Side-chain swaps in an antibody Fv against a DUF4180 domain protein

The starting design was an antibody Fv modelled against a DUF4180 domain-containing protein from Betaproteobacteria, lying across two helices and the loops that follow them. Every structure and every verdict on binding here came from computation, with nothing measured.

Target: MTYQILLSGKHRVLEWRGELSDASQAAELISACIGEECARLLIPREALPEAFFQLSSRFAGEFLQKLQNYRLQTAVVIDAQRGYGQRFGEFLREAKRGHYTRLFLERDKAMDWLATC

Starting design: VH: EVQLVESGGGLVQPGGSLRLSCAASGFTASFPFRNWVRQAPGKGLEWVGEIQSKAFSYTTHYAESVKGRFTISRDDSKNSLYLQMNSLKTEDTAVYYCARLNFEAITPTKIEMDLDPWGQGTTVTVSS VL: DIVMTQTPLSLSVTPGQPASISCKSSQSLGASDANIPLNWVLQKPGQSPQRLIYEVSNRASGVPDRFSGSGSGTDFTLKISRVEAEDVGVYYCMQHQNGWTFGQGTKLEIK

HC and LC mark the antibody's heavy and light chains, each numbered sequentially. CDR-H3 covered target Ala27 to Ile34 on one helix and reached target Tyr70 on the other. CDR-H1 and CDR-H2 put phenylalanines against target Ile34, Ala39, Arg71 and their neighbours, while the LC made mostly polar contacts from target Lys66 to Arg71.

1. LC Asn35→Gln left predicted binding about the same. Both amides packed and hydrogen-bonded with target Tyr70 from CDR-L1, and an added backbone hydrogen bond with target Asn69 brought no clear gain. The start remained the running best.

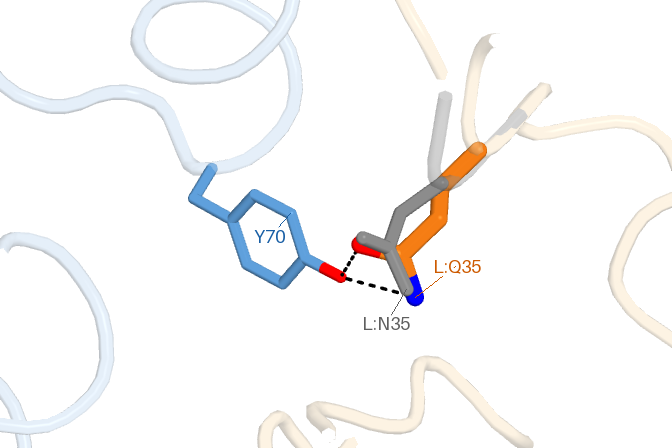
LC Asn35→Gln beside target Tyr70, with the old side chain gray, the new one orange and the target blue. The close-ups each come from a single predicted structure, whose polar contacts are dashed; only those that persist from model to model count as bonds in the text.

2. HC Ala105→Gly was expected to reduce affinity sharply. The CDR-H3 alanine had rested against target Ser31 and Ile34, and the mutant could not be placed reliably. Losing the methyl probably removed packing and loosened the loop.

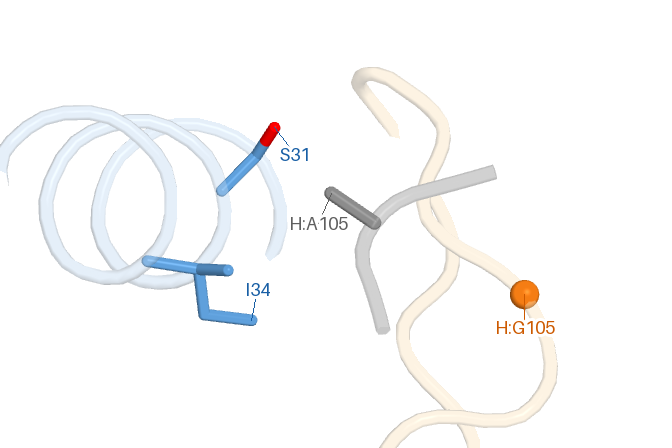
HC Ala105→Gly laid onto the earlier pose, with target Ser31 and Ile34.

3. With HC Pro108→Ile, computed binding went down. Proline had made a backbone hydrogen bond with target Ser31, and the mutant's pose was uncertain. The ring restricts the backbone, so it may have helped shape the CDR-H3 tip.

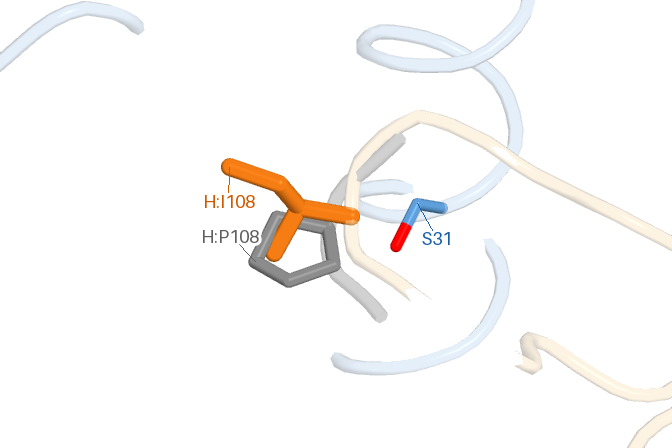
HC Pro108→Ile near target Ser31.

4. HC Ile111→Met was computed to be unfavorable. This CDR-H3 isoleucine had bridged both helices, touching target Ala27, Ile30, Ser31, Ile34 and Tyr70. No dependable pose emerged for methionine, whose long, flexible chain may suit that patch less well.

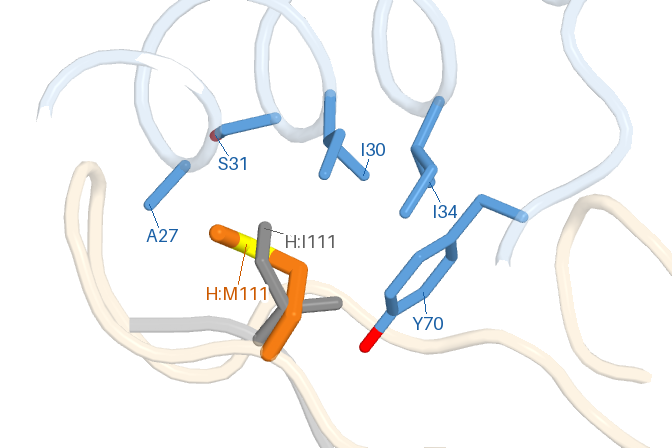
HC Ile111→Met among target Ala27, Ile30, Ser31, Ile34 and Tyr70.

5. HC Ala105→Phe greatly reduced predicted binding. Alanine's fit against target Ser31 and Ile34 gave way to an uncertain pose, suggesting too little room for a ring so close to the helix.

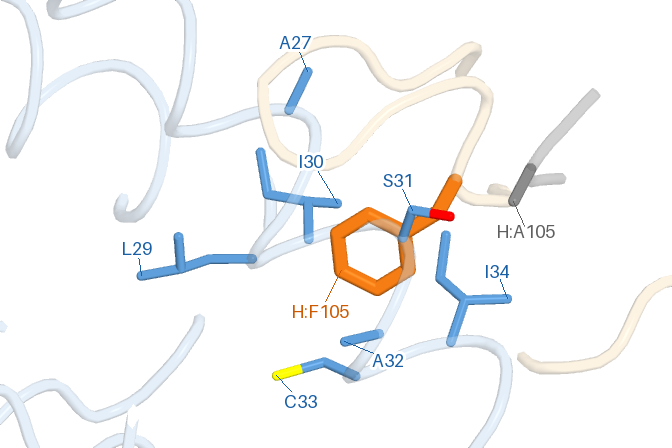
HC Ala105→Phe laid onto the earlier pose, with target Ala27 and Leu29 through Ile34.

6. HC Ala55→Lys was expected to reduce affinity. This CDR-H2 position kept its backbone hydrogen bond with target Arg40 and gained packing against target Glu37. HC Gln52 also reached target Arg71, and both it and HC His61 hydrogen-bonded to target Tyr100. These added contacts did not explain the decline.

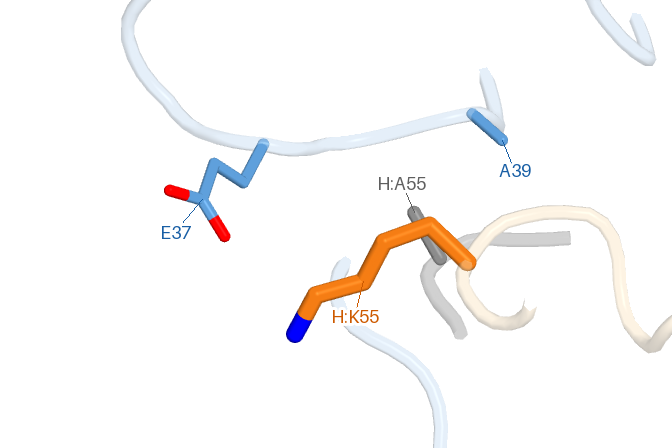
HC Ala55→Lys with target Glu37 and Ala39.

7. After HC Phe103→Leu, predicted binding was essentially unchanged. Either CDR-H3 side chain lay against target Ile34 and Tyr70, so hydrophobic bulk seemed sufficient without an aromatic ring. The swap was not kept.

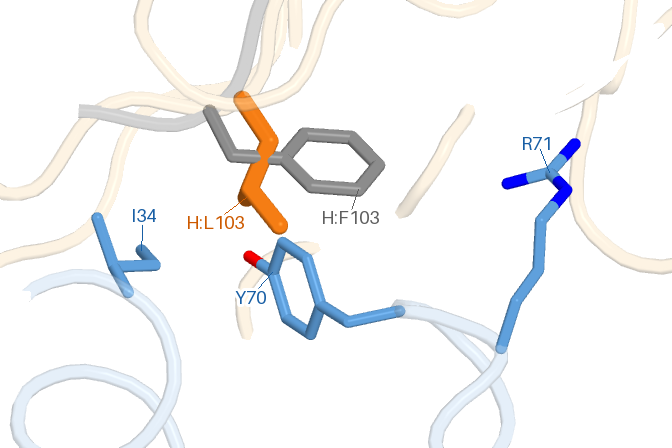
HC Phe103→Leu with target Ile34, Tyr70 and Arg71.

8. LC Asp33→Ile lowered computed binding. The CDR-L1 aspartate had formed a salt bridge with target Lys66, which a hydrocarbon cannot replace. That loss was a plausible cause, though the mutant's placement was too uncertain to check.

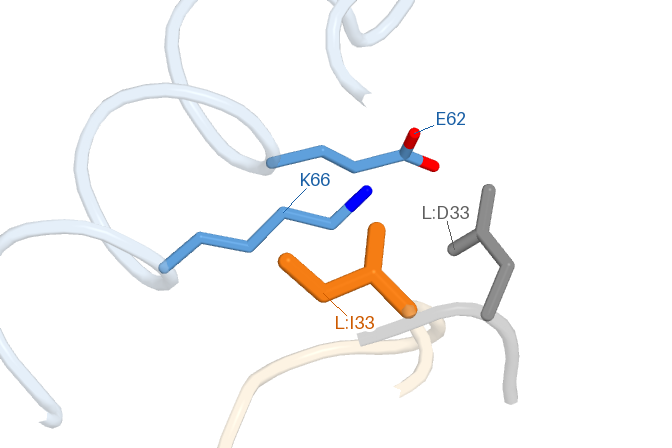
LC Asp33→Ile laid onto the earlier pose, with target Glu62 and Lys66.

9. HC Ile111→Val was expected to enhance affinity greatly, and became the running best. Valine kept the packing with target Ala27, Ile30, Ser31 and Tyr70 but no longer reached target Ile34. HC Glu112 gained a backbone hydrogen bond with target Tyr70, while HC Pro108 lost its bond with target Ser31. A side chain one carbon smaller, but still branched, may have let the loop settle closer to the tyrosine.

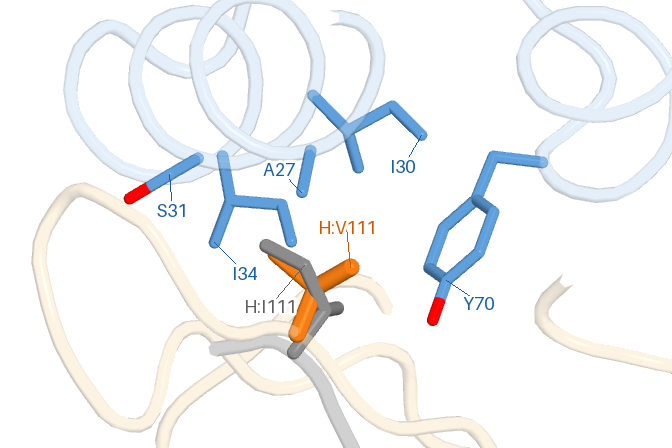
HC Ile111→Val among target Ala27, Ile30, Ser31, Ile34 and Tyr70.

10. HC Glu112→Arg improved predicted binding and was carried forward with HC Val111. Both residues made the same backbone hydrogen bond from CDR-H3 to target Tyr70, so direct contacts did not explain the gain. Reversing the charge might have suited acidic target residues such as Glu28, but no salt bridge appeared.

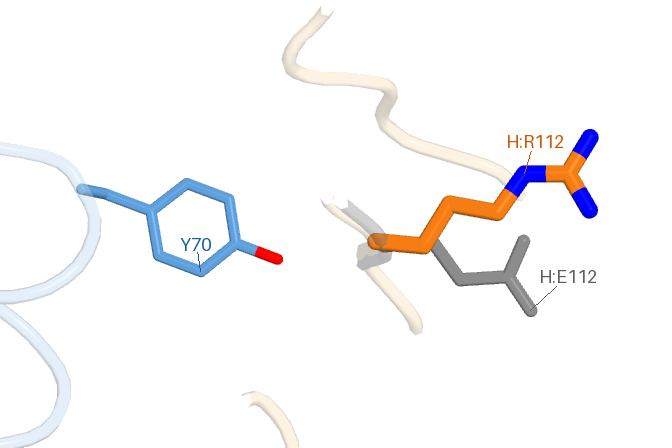
HC Glu112→Arg beside target Tyr70.

11. HC Pro32→Val made little difference to computed binding and was not kept. Neither residue held a steady target contact from this CDR-H1 position. Shifts elsewhere may have offset each other: HC Phe103 regained target Ile34 and HC Pro108 its bond with target Ser31, while HC Phe31 left target Cys33.

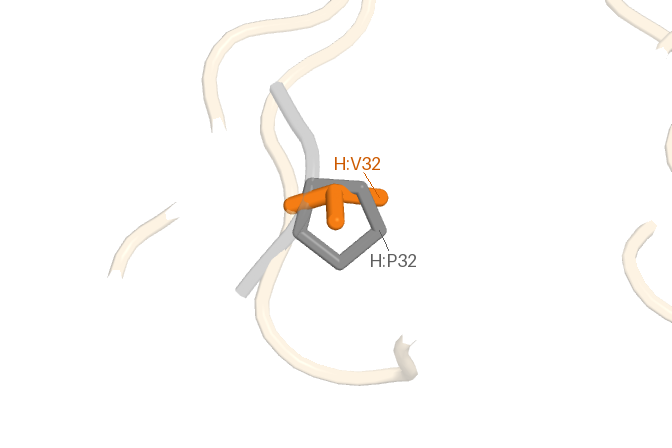
HC Pro32→Val, with no target residue near enough to draw.

12. LC Leu29→Ile was computed to be unfavorable. Leucine had only grazed target Asn69, and isoleucine made no lasting contact. LC Ala31 picked up target Gln65, but LC Asn35 stopped packing against target Tyr70. Moving the side-chain branch nearer the backbone may have reshaped CDR-L1.

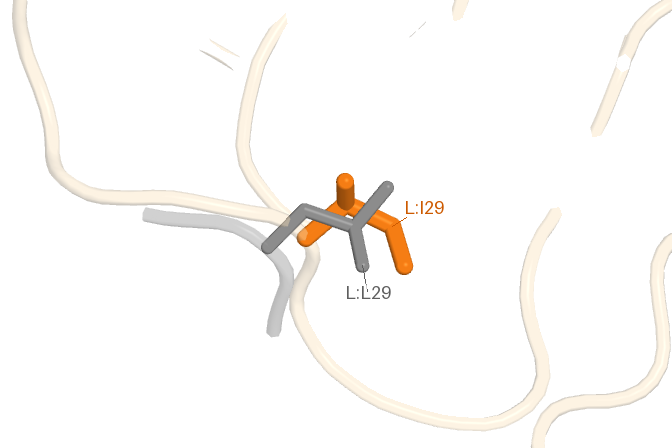
LC Leu29→Ile, with no target residue near enough to draw.

13. With LC His96→Thr, predicted binding stayed roughly level, and histidine was retained. The backbone hydrogen bond from CDR-L3 to target Arg71 survived, which probably explained the tolerance for a different side chain. LC Ala31 also gained contact with target Glu62.

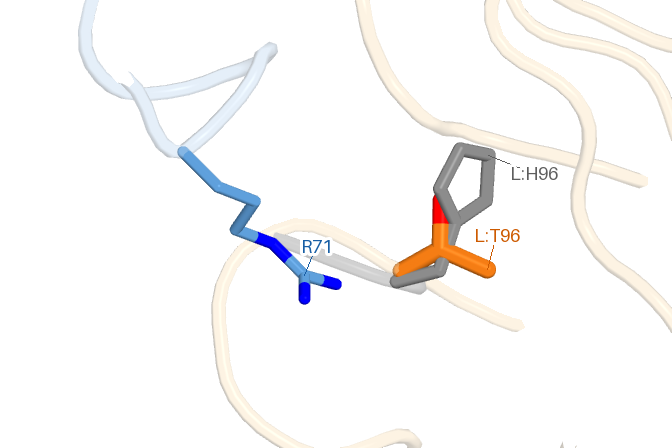
LC His96→Thr beside target Arg71.

14. HC Glu50→Trp sent computed binding down steeply. In the running best, this CDR-H2 glutamate formed a salt bridge with target Arg71, whereas the mutant had no trustworthy pose. Tryptophan both removed the charge and added bulk, and either could have been responsible.

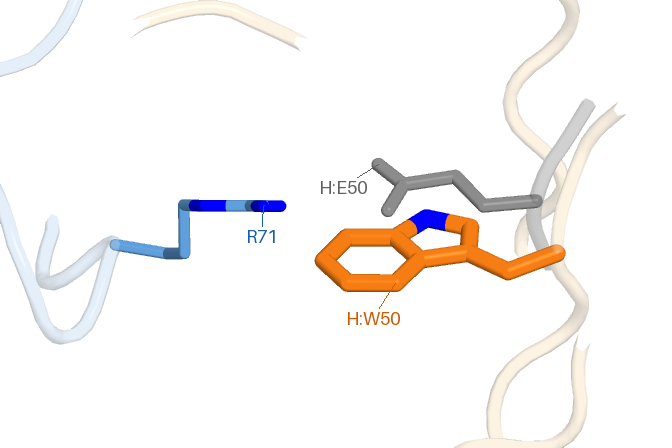
HC Glu50→Trp laid onto the earlier pose, with target Arg71.

15. HC Val111→Met was expected to reduce affinity by a large margin. Methionine still touched target Ala27, Ile30 and Tyr70 but lost target Ser31. HC Thr107 also lost its backbone hydrogen bond with that serine, and HC Thr109 came off target Glu28. The longer chain seemed to lift the loop tip from the helix.

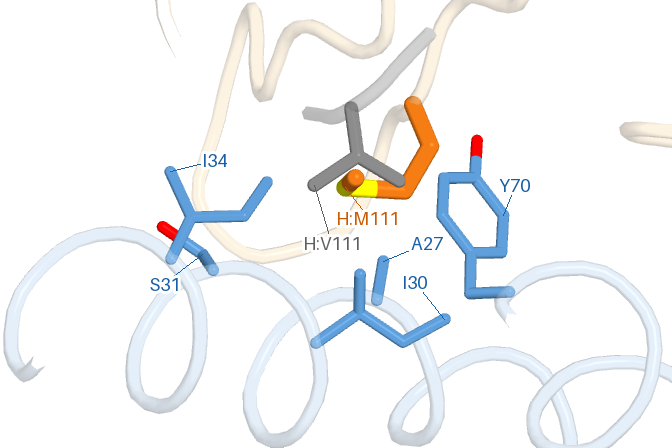
HC Val111→Met among target Ala27, Ile30, Ser31, Ile34 and Tyr70.

16. LC Pro37→Ser reduced predicted binding. Packing against target Asn69 became a hydrogen bond, and LC Asn35 lost its packing with target Tyr70. HC Phe56 regained target Leu72 and HC Ser57 its hydrogen bond with target Arg40, without making up the difference. Proline's rigidity may have held CDR-L1 in place.

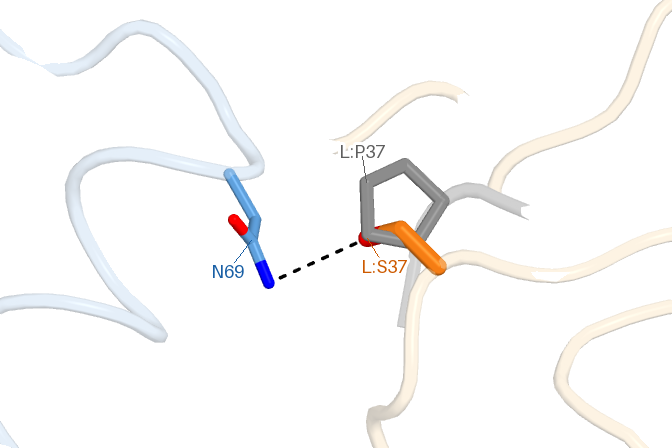
LC Pro37→Ser beside target Asn69.

17. HC Ala105→Ile was computed to be strongly unfavorable. Isoleucine still met target Ser31 and Ile34, but HC Thr107 lost its backbone bond with that serine, and HC Phe103 traded target Arg71 for target Ile34. The extra bulk probably displaced neighbouring parts of CDR-H3.

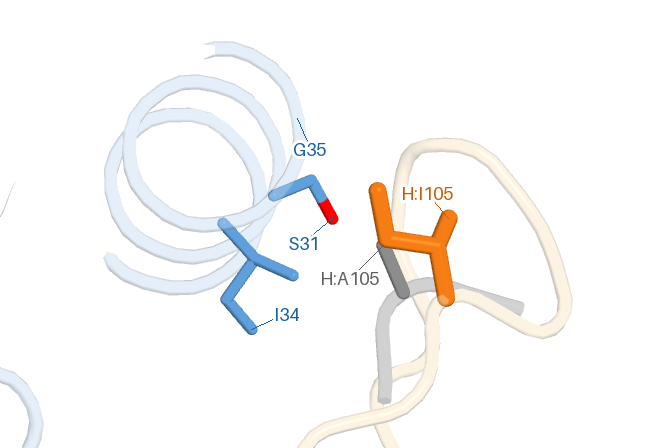
HC Ala105→Ile with target Ser31, Ile34 and Gly35.

The best design overall carried HC Ile111→Val and HC Glu112→Arg. Its predicted binding was far better than the start's, with moderate confidence in the modelled interface.

Final design: VH: EVQLVESGGGLVQPGGSLRLSCAASGFTASFPFRNWVRQAPGKGLEWVGEIQSKAFSYTTHYAESVKGRFTISRDDSKNSLYLQMNSLKTEDTAVYYCARLNFEAITPTKVRMDLDPWGQGTTVTVSS VL: DIVMTQTPLSLSVTPGQPASISCKSSQSLGASDANIPLNWVLQKPGQSPQRLIYEVSNRASGVPDRFSGSGSGTDFTLKISRVEAEDVGVYYCMQHQNGWTFGQGTKLEIK

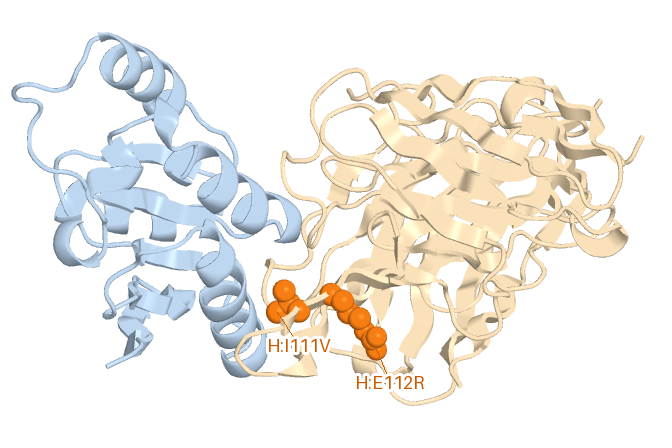
The final complex, with the target pale blue, the antibody pale orange and the side chains of HC Val111 and HC Arg112 as orange spheres.

For this target, the predictions favored a CDR-H3 fitted closely against target Ala27 to Ile34 and Tyr70. HC position 105 did best with alanine, since glycine, isoleucine and phenylalanine were all far worse. HC position 111 favored a compact, branched side chain, with valine ahead of isoleucine and methionine last. Arginine beat glutamate at HC position 112, and either phenylalanine or leucine served at HC position 103.

Around target Asn69 to Arg71, the predictions favored keeping HC Glu50 opposite the arginine, an amide at LC position 35, and LC Leu29 and Pro37 in the surrounding loop. Aspartate also beat isoleucine at LC position 33, although its salt bridge was absent from the final model. The swaps to avoid were those that added bulk against the helices, replaced a salt-bridging acid with a hydrophobe, removed the interface prolines HC Pro108 and LC Pro37, or put lysine at HC position 55.